The binder covered a surface of the target where a short strand and its neighboring turns lay beside a helix bearing both hydrophobic and acidic side chains. The target was a phage tail assembly chaperone-like domain-containing protein from Sphingopyxis, possibly a single domain of the full protein, and the binder was a 69-residue miniprotein of three helices.

Target sequence: MDQYFSPSTGGFYNETIHGPRQIAEPLSEKQIKAGRTPRYVANSETKIPLDAVAVSQAEWARLMEAQEKGQQIVVEAGRAKAVDPDPLAPADQLAIIRTRRNRLLAATDVMLAVPDYPISAEQREELIAWRAALRDLTATIDQAAPLDSVEWPARPSWLGERGELL

Starting binder sequence: MEEKVSKEELYEFHEKVNKINRRAIQLGSQNRRLLRSIRFLYKFLNKESDDEKKFRKAQRKLAILIRAL

Structure prediction before any mutation:
Amino acid sequence: MDQYFSPSTGGFYNETIHGPRQIAEPLSEKQIKAGRTPRYVANSETKIPLDAVAVSQAEWARLMEAQEKGQQIVVEAGRAKAVDPDPLAPADQLAIIRTRRNRLLAATDVMLAVPDYPISAEQREELIAWRAALRDLTATIDQAAPLDSVEWPARPSWLGERGELL
Amino acid sequence: MEEKVSKEELYEFHEKVNKINRRAIQLGSQNRRLLRSIRFLYKFLNKESDDEKKFRKAQRKLAILIRAL
Repeated sequence: MDQYFSPSTGGFYNETIHGPRQIAEPLSEKQIKAGRTPRYVANSETKIPLDAVAVSQAEWARLMEAQEKGQQIVVEAGRAKAVDPDPLAPADQLAIIRTRRNRLLAATDVMLAVPDYPISAEQREELIAWRAALRDLTATIDQAAPLDSVEWPARPSWLGERGELL
Repeated sequence: MEEKVSKEELYEFHEKVNKINRRAIQLGSQNRRLLRSIRFLYKFLNKESDDEKKFRKAQRKLAILIRAL
């Protein structure tokens, strides 16, 4: 299936879901009797952005692999390609760190708030210490320093990456 | 009897996947597992399946990813 990538939205699109980019112009009875074939025109109802470029399945696979390695997709000379991303501003990086920290705290709040939550006393102590380290992480972040150097506290082995009990 | 997902539901789901992909790229390499999971969602979308069971599985994965961001 042909896909499309829009540099303005950063998203992928396809004609099945978003509508075809071109449609056949209806033929009149006169045109049909004259043996004419349909002309293809732009589809005003498509939801595929006008700046989108076609991406083959092989190209899509390469671009997805590049994104997993931290690259972003741009369009150059009508073709999608992977490039190294521009760095985020420090404030945006801090916002991302704080959002992730807050979600980990929120996901584990129930384990401390519910008296009979099914974790051991040792697990409870580990959790309390880890949550304290998470709070300390954001309290000491220097906005002038690179945020990719932030050392996240080691997560307890019985806790999933999103704070779920394993 | 097969249940089918409407085209409108698939469209809304696709738009959410595009949004979360954009946010995941902005997070950079710190979220490689997230980007790999988003690739799975795009693979589902590329098959153009309207199978309800497969769609529900994809929806659960998307919900987990949204909570991770």

All structures and binding outcomes described here were computed, and none was measured. In the starting model, the binder's first helix ran along target residues T9 to H18, while its second helix lay against target W60, M64 and E68. Each mutant was built from the working design, meaning the best sequence up to that point, and was compared with it.

## Mutant 1: position 18

Changing N to D at position 18 lowered computed binding. Binder N18, in the first helix, had rested against target G11 and formed a hydrogen bond with the backbone of target F12. The mutant could not be placed reliably on the target. Aspartate has nearly the shape of asparagine, but it is charged and its side chain cannot donate a hydrogen bond, so it was probably a poor partner for this stretch of backbone. N18 was retained.

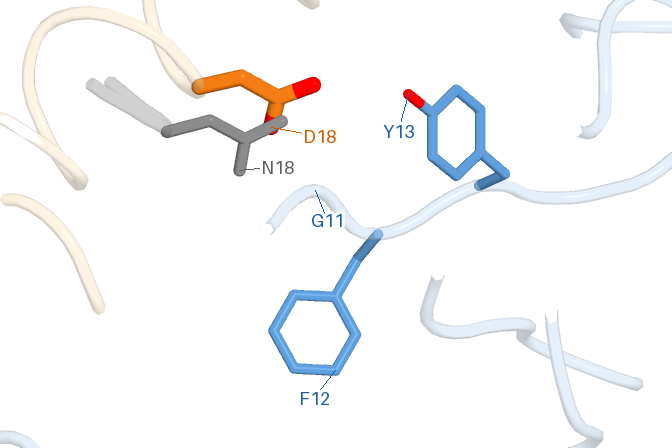
N to D at binder position 18 near target G11, F12 and Y13, with the old side chain in gray, the new one in orange and target residues in blue. Throughout, dashed lines are the polar contacts of just the one model drawn; the text goes by what most predictions agree on, which may be fewer bonds.

## Mutant 2: position 31

With N to T at position 31, the binder was predicted to bind more weakly. Binder N31 sat in the loop between the first two helices and had no persistent partner on the target, yet the mutant yielded no dependable model of the complex. The contacts did not explain this result. Asparagine can adopt backbone conformations that are difficult for threonine, so the loop's shape may have been affected. The substitution was discarded.

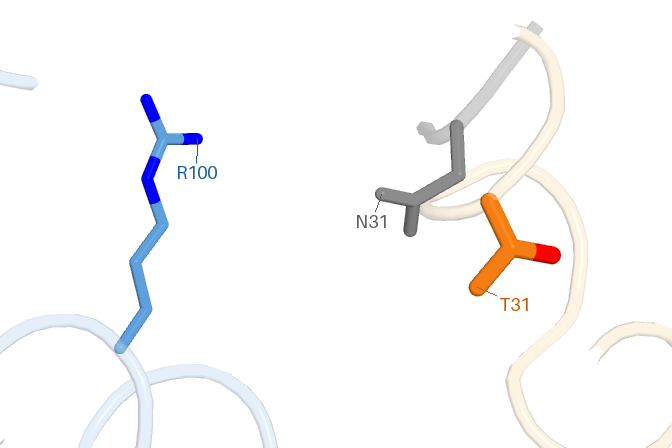
N to T at binder position 31, shown with target R100.

## Mutant 3: position 25

Predicted affinity was lower after substitution of I to S at position 25. Binder I25, near the end of the first helix, had leaned against target Q67, whereas with serine the binder's placement became uncertain. The much smaller side chain plausibly offered too little surface to the aliphatic part of that glutamine. The working design kept isoleucine.

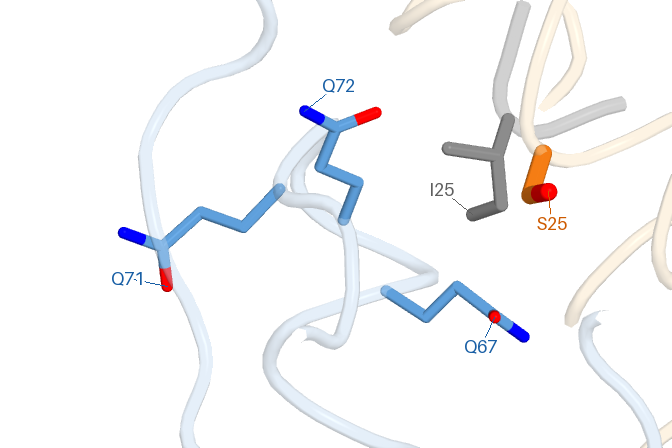
I to S at binder position 25, beside target Q67, Q71 and Q72.

## Mutant 4: position 11

Substituting Y to D at position 11 made the binder less likely to bind, by the model. The ring of binder Y11, in the first helix, had covered target I17, H18 and K47, and no clear binding mode emerged without it. Aspartate might in principle pair with the lysine, but a short, charged side chain seemed unable to replace a broad aromatic surface. Y11 stayed.

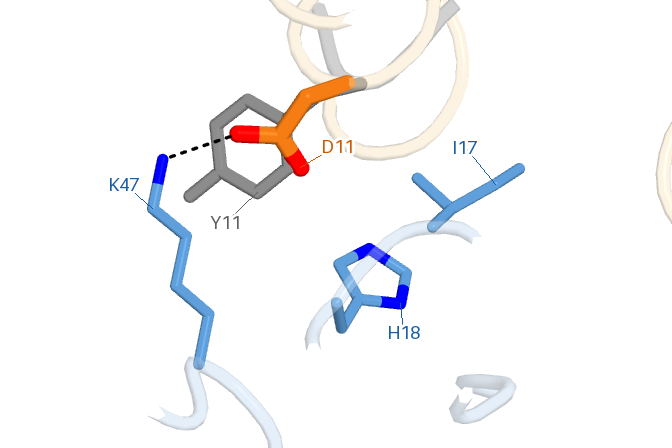
Y to D at binder position 11, with target I17, H18 and K47.

## Mutant 5: position 11

Computed binding went down with Y to E at position 11. Glutamate reaches farther than aspartate and is better suited to a helix, but the model again failed to settle on a complex. Together, the two acidic substitutions suggested that the patch formed by target I17, H18 and K47 favored the coverage of a ring over a negative charge. This mutant was also set aside.

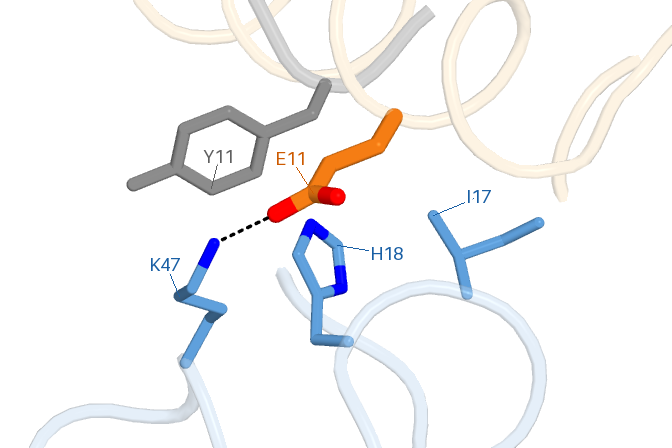
Y to E at binder position 11, next to target I17, H18 and K47.

## Mutant 6: position 25

The mutant carrying I to L at position 25 was predicted to bind more weakly. In place of the contact between binder I25 and target Q67, there was no trustworthy arrangement to inspect. Leucine matches isoleucine in size and hydrophobicity but branches one carbon farther from the backbone. Since serine also lacks a branch at the beta carbon, shape may have mattered more here than hydrophobicity alone. The working design was unchanged.

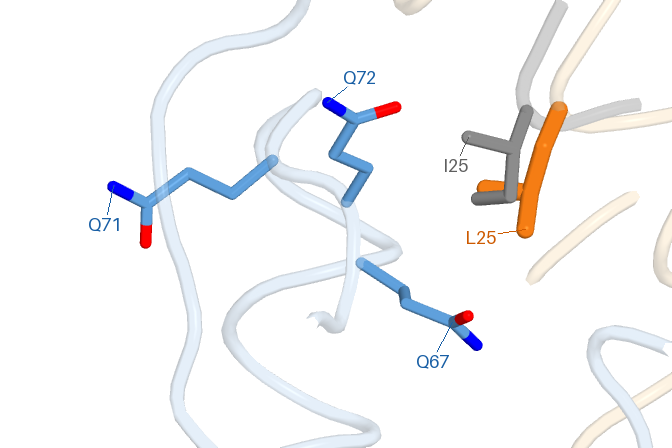
I to L at binder position 25, near target Q67, Q71 and Q72.

## Mutant 7: positions 15 and 21

Combining E to Q at position 15 with N to M at position 21 left predicted affinity about the same. Both sites lay in the first helix. Binder E15 had formed a hydrogen bond with target H18, whereas Q15 only grazed target Y13 and H18. Binder N21 had formed a hydrogen bond with target Q67, which M21 met through nonpolar contact instead.

Elsewhere, binder N46 gained a hydrogen bond to target Q57, while binder I25 lost contact with target Q67 and binder Y42 with target W60. Gains and losses may have canceled, but the two substitutions could not be assessed separately. Neither was carried forward.

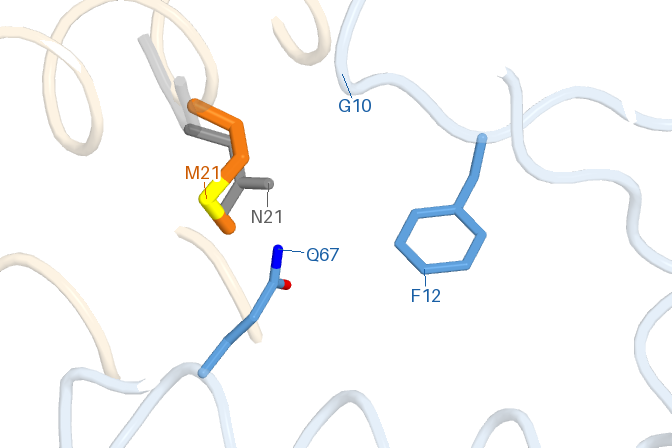
N to M at binder position 21, with target G10, F12 and Q67.

## Mutant 8: position 69

Lower predicted affinity followed the change of L to D at position 69. This last residue of the binder had made a hydrogen bond to target R103 through its backbone, and the mutant had no well-defined position on the target. An acid near an arginine might look favorable, but the existing bond had not involved the side chain, and the contacts offered no clear explanation. Leucine may have helped hold the end of the binder in place. It was kept.

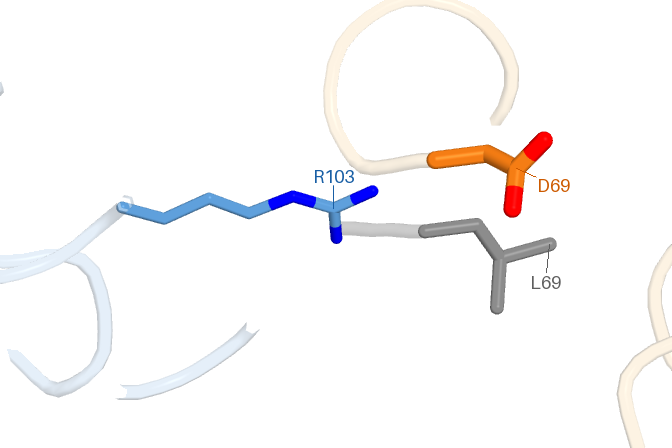
L to D at binder position 69, shown with target R103.

## Mutant 9: position 52

Computed binding went up with E to M at position 52. Neither residue at this site in the third helix made lasting contact with the target. The recognizable change lay at the far end of that helix, where the backbone of binder A68 gained a hydrogen bond to target R103. Any benefit was presumably indirect, perhaps through altered helix packing or the removal of a negative charge, and the contacts did not establish a mechanism. This mutant became the working design.

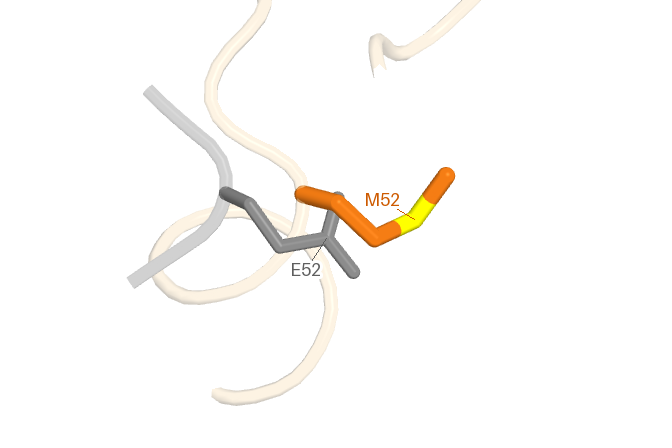
E to M at binder position 52, with no target residue close enough to be drawn.

## Mutant 10: position 28

With G to Q at position 28, the binder was far less likely to bind, by the model. Binder G28 lay at the start of the loop after the first helix and had no regular target contact. The glutamine mutant could not be positioned with any certainty. Glycine permits backbone angles that other residues disfavor, so a side chain here may have distorted the turn or crowded its surroundings. G28 remained, alongside M52.

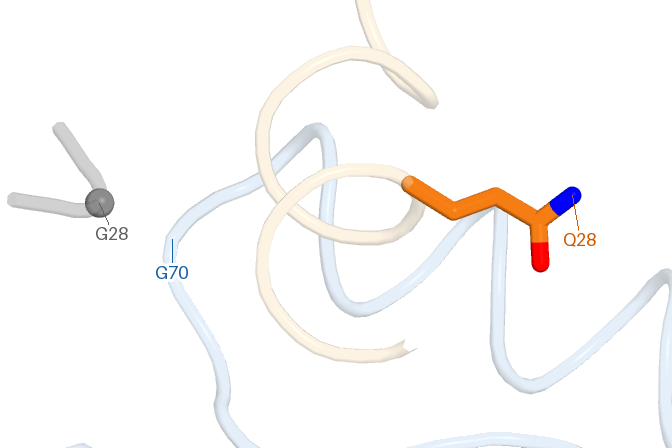
G to Q at binder position 28 near target G70, with the mutant laid onto the earlier design's pose.

## Mutant 11: positions 21 and 36

The pair N to F at position 21 and R to L at position 36 sharply reduced computed binding. Binder N21 had formed a hydrogen bond with target Q67, and binder R36, in the second helix, had lain against target E68 and made a salt bridge with it. No reliable complex was obtained for the mutant. Leucine could not preserve the charge pair, and a rigid phenyl ring may have been too bulky at position 21. Either or both could have been responsible, and both were dropped.

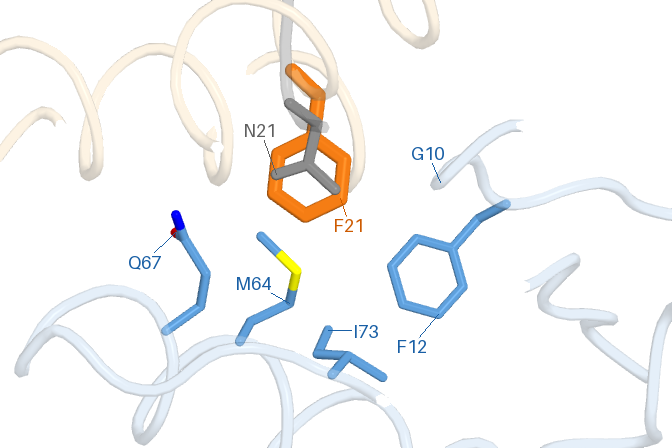
N to F at binder position 21, among target G10, F12, M64, Q67 and I73.

## Mutant 12: positions 25 and 32

Substitution of I to T at position 25, together with R to K at position 32, gave a binder predicted to bind much more tightly. In the working design, binder I25 had touched target Q67 and Q72, while T25 kept only the contact with Q67. In the second helix, binder R32 had brushed target E68 and K69, and K32 brushed only E68. The backbone hydrogen bond from binder A68 to target R103 disappeared.

These thinner contacts did not account for so large a gain. Threonine retains the beta branch that serine and leucine lacked and is more polar than isoleucine, which may have suited the neighboring glutamines. However, neither substitution was tested alone, so the credit belonged to the pair. Both entered the working design.

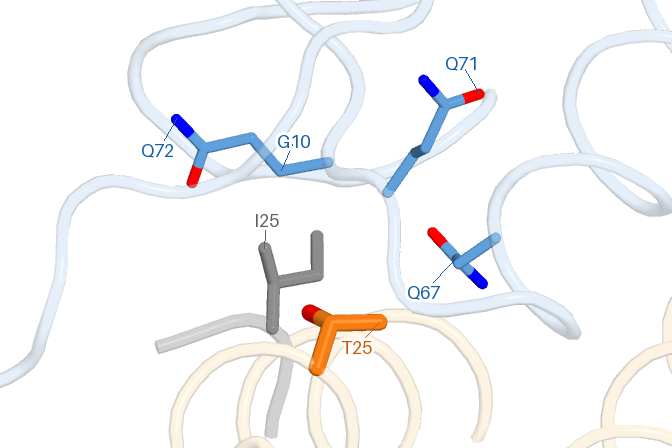
I to T at binder position 25, with target G10, Q67, Q71 and Q72.

## Mutant 13: position 7

Replacing the residue near the start of the first helix, K to V at position 7, lowered predicted affinity. Binder K7 had made only glancing contact with target T16 in the working design, and V7 made similarly faint contact with T16 and I17. This small difference did not explain the decline. Valine favors helices less than lysine does, and it could not make the hydrogen bond to the T16 backbone seen in the starting model. Lysine was retained.

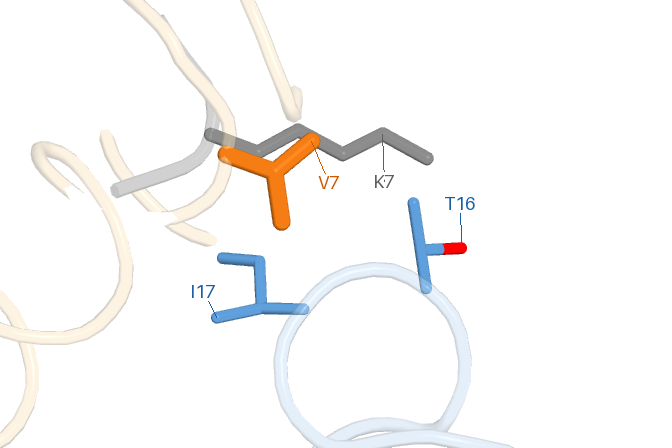
K to V at binder position 7, beside target T16 and I17.

## Mutant 14: position 21

The change of N to L at position 21 made the binder more likely to bind, by the model. Binder N21 had formed hydrogen bonds with the backbone of target G10 and with target Q67, whereas L21 nestled against target F12. Nearby, binder T25 moved from target Q67 to Q72, touching it and forming a hydrogen bond through its own backbone, and binder Q30 gained a hydrogen bond to the backbone of target G70. Binder Y42 lost contact with target W60, and binder E48 lost its hydrogen bond to target T16.

Leucine probably supplied a well-fitting hydrophobic partner for the F12 ring. Methionine and phenylalanine had brought no gain here, but each had been paired with another substitution in an earlier background, so a general preference for hydrophobic residues was neither shown nor excluded. L21 joined the working design.

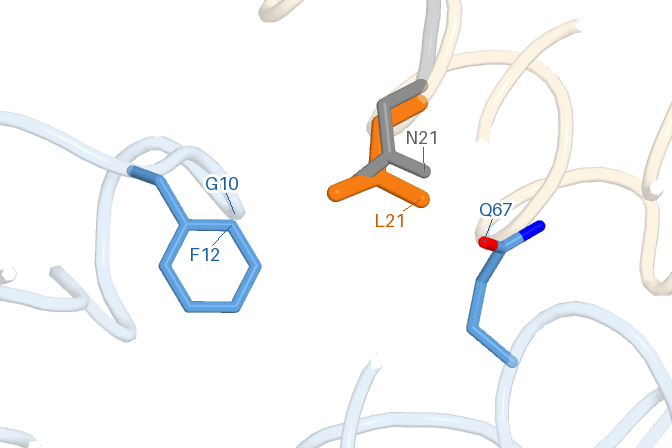
N to L at binder position 21 near target G10, F12 and Q67, with the old binder laid onto the new pose.

## Mutant 15: position 30

Predicted affinity was far lower with Q to E at position 30. Binder Q30, in the loop, had formed a hydrogen bond with the backbone of target G70, and the mutant had no convincing placement. Glutamate cannot donate a hydrogen bond to a backbone carbonyl. It also brought negative charge into a loop lying near target D148, so repulsion may have contributed. Q30 was kept.

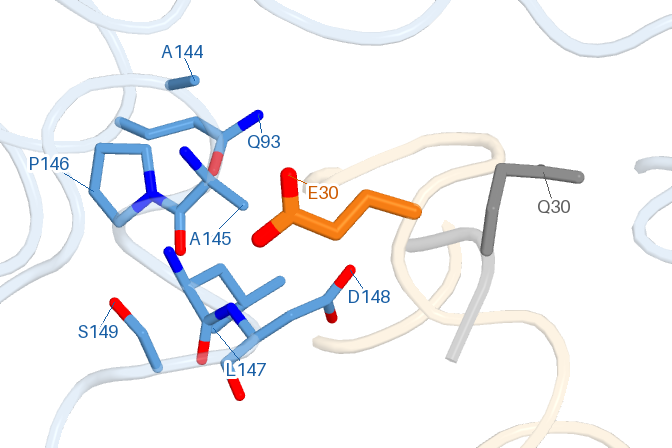
Q to E at binder position 30 near target Q93 and A144 to S149, with the mutant laid onto the earlier design's pose.

## Mutant 16: position 29

Computed binding fell steeply on changing S to N at position 29. Binder S29 had formed a hydrogen bond with target D148, but N29 found no consistent partner. Binder T25 also lost its hold on target Q72, and binder Q30 its hydrogen bond to target G70. Binder Y42 and E48 regained their interactions with target W60 and T16, respectively, evidently without compensating. The compact hydroxyl group appeared to anchor the loop in a way the larger amide could not. The substitution was rejected.

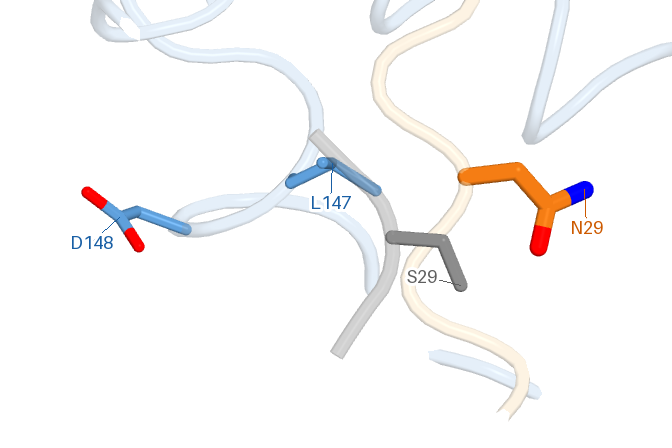
S to N at binder position 29, with target L147 and D148.

## Final design and the preferences of the target

The best design overall was mutant 14, which carried N to L at position 21, I to T at position 25, R to K at position 32 and E to M at position 52. It was predicted to bind far more tightly than the starting design, and its interface was modelled with confidence.

Final binder sequence: MEEKVSKEELYEFHEKVNKILRRATQLGSQNKRLLRSIRFLYKFLNKESDDMKKFRKAQRKLAILIRAL

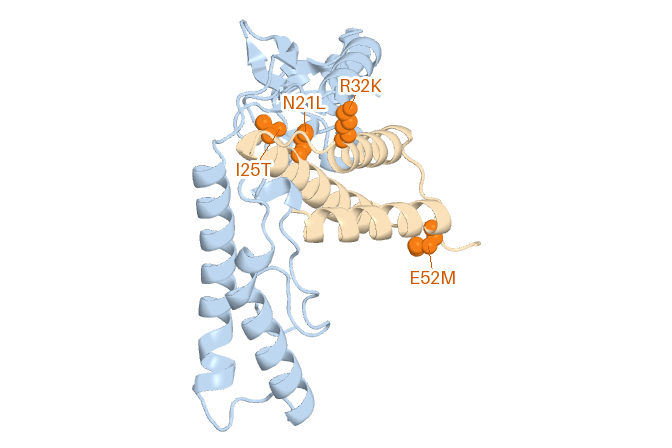
The whole final complex, with the target in pale blue, the binder in pale orange and the side chains that differ from the start as orange spheres.

Along the binder's first helix, the predictions favored an aromatic ring at position 11 over target I17, H18 and K47, a neutral amide at position 18 for the backbone of target F12, and leucine at position 21 against the F12 ring. Lysine was preferred to valine at position 7, near target T16. At position 25 they favored a beta-branched residue, with threonine best in combination with K32. Methionine was preferred to glutamate at position 52, away from the interface.

In and beside the loop, the predictions favored glycine at position 28, serine at 29 for target D148, glutamine at 30 for the backbone of target G70, and asparagine at 31. The final model also placed binder L27 against target I96 and L147 and binder H14 against target F12 and H18. On the second helix, binder R36 and R39 formed salt bridges with target E68, Y42 covered target F12 and M64, and K43 and N46 met target W60, although none of these positions was varied alone.

The predictions disfavored acidic side chains at binder positions 11, 18, 30 and 69, serine or leucine at 25, and F21 combined with L36. They also disfavored every substitution tried from position 28 to 31, even where the original residue had no lasting contact with the target.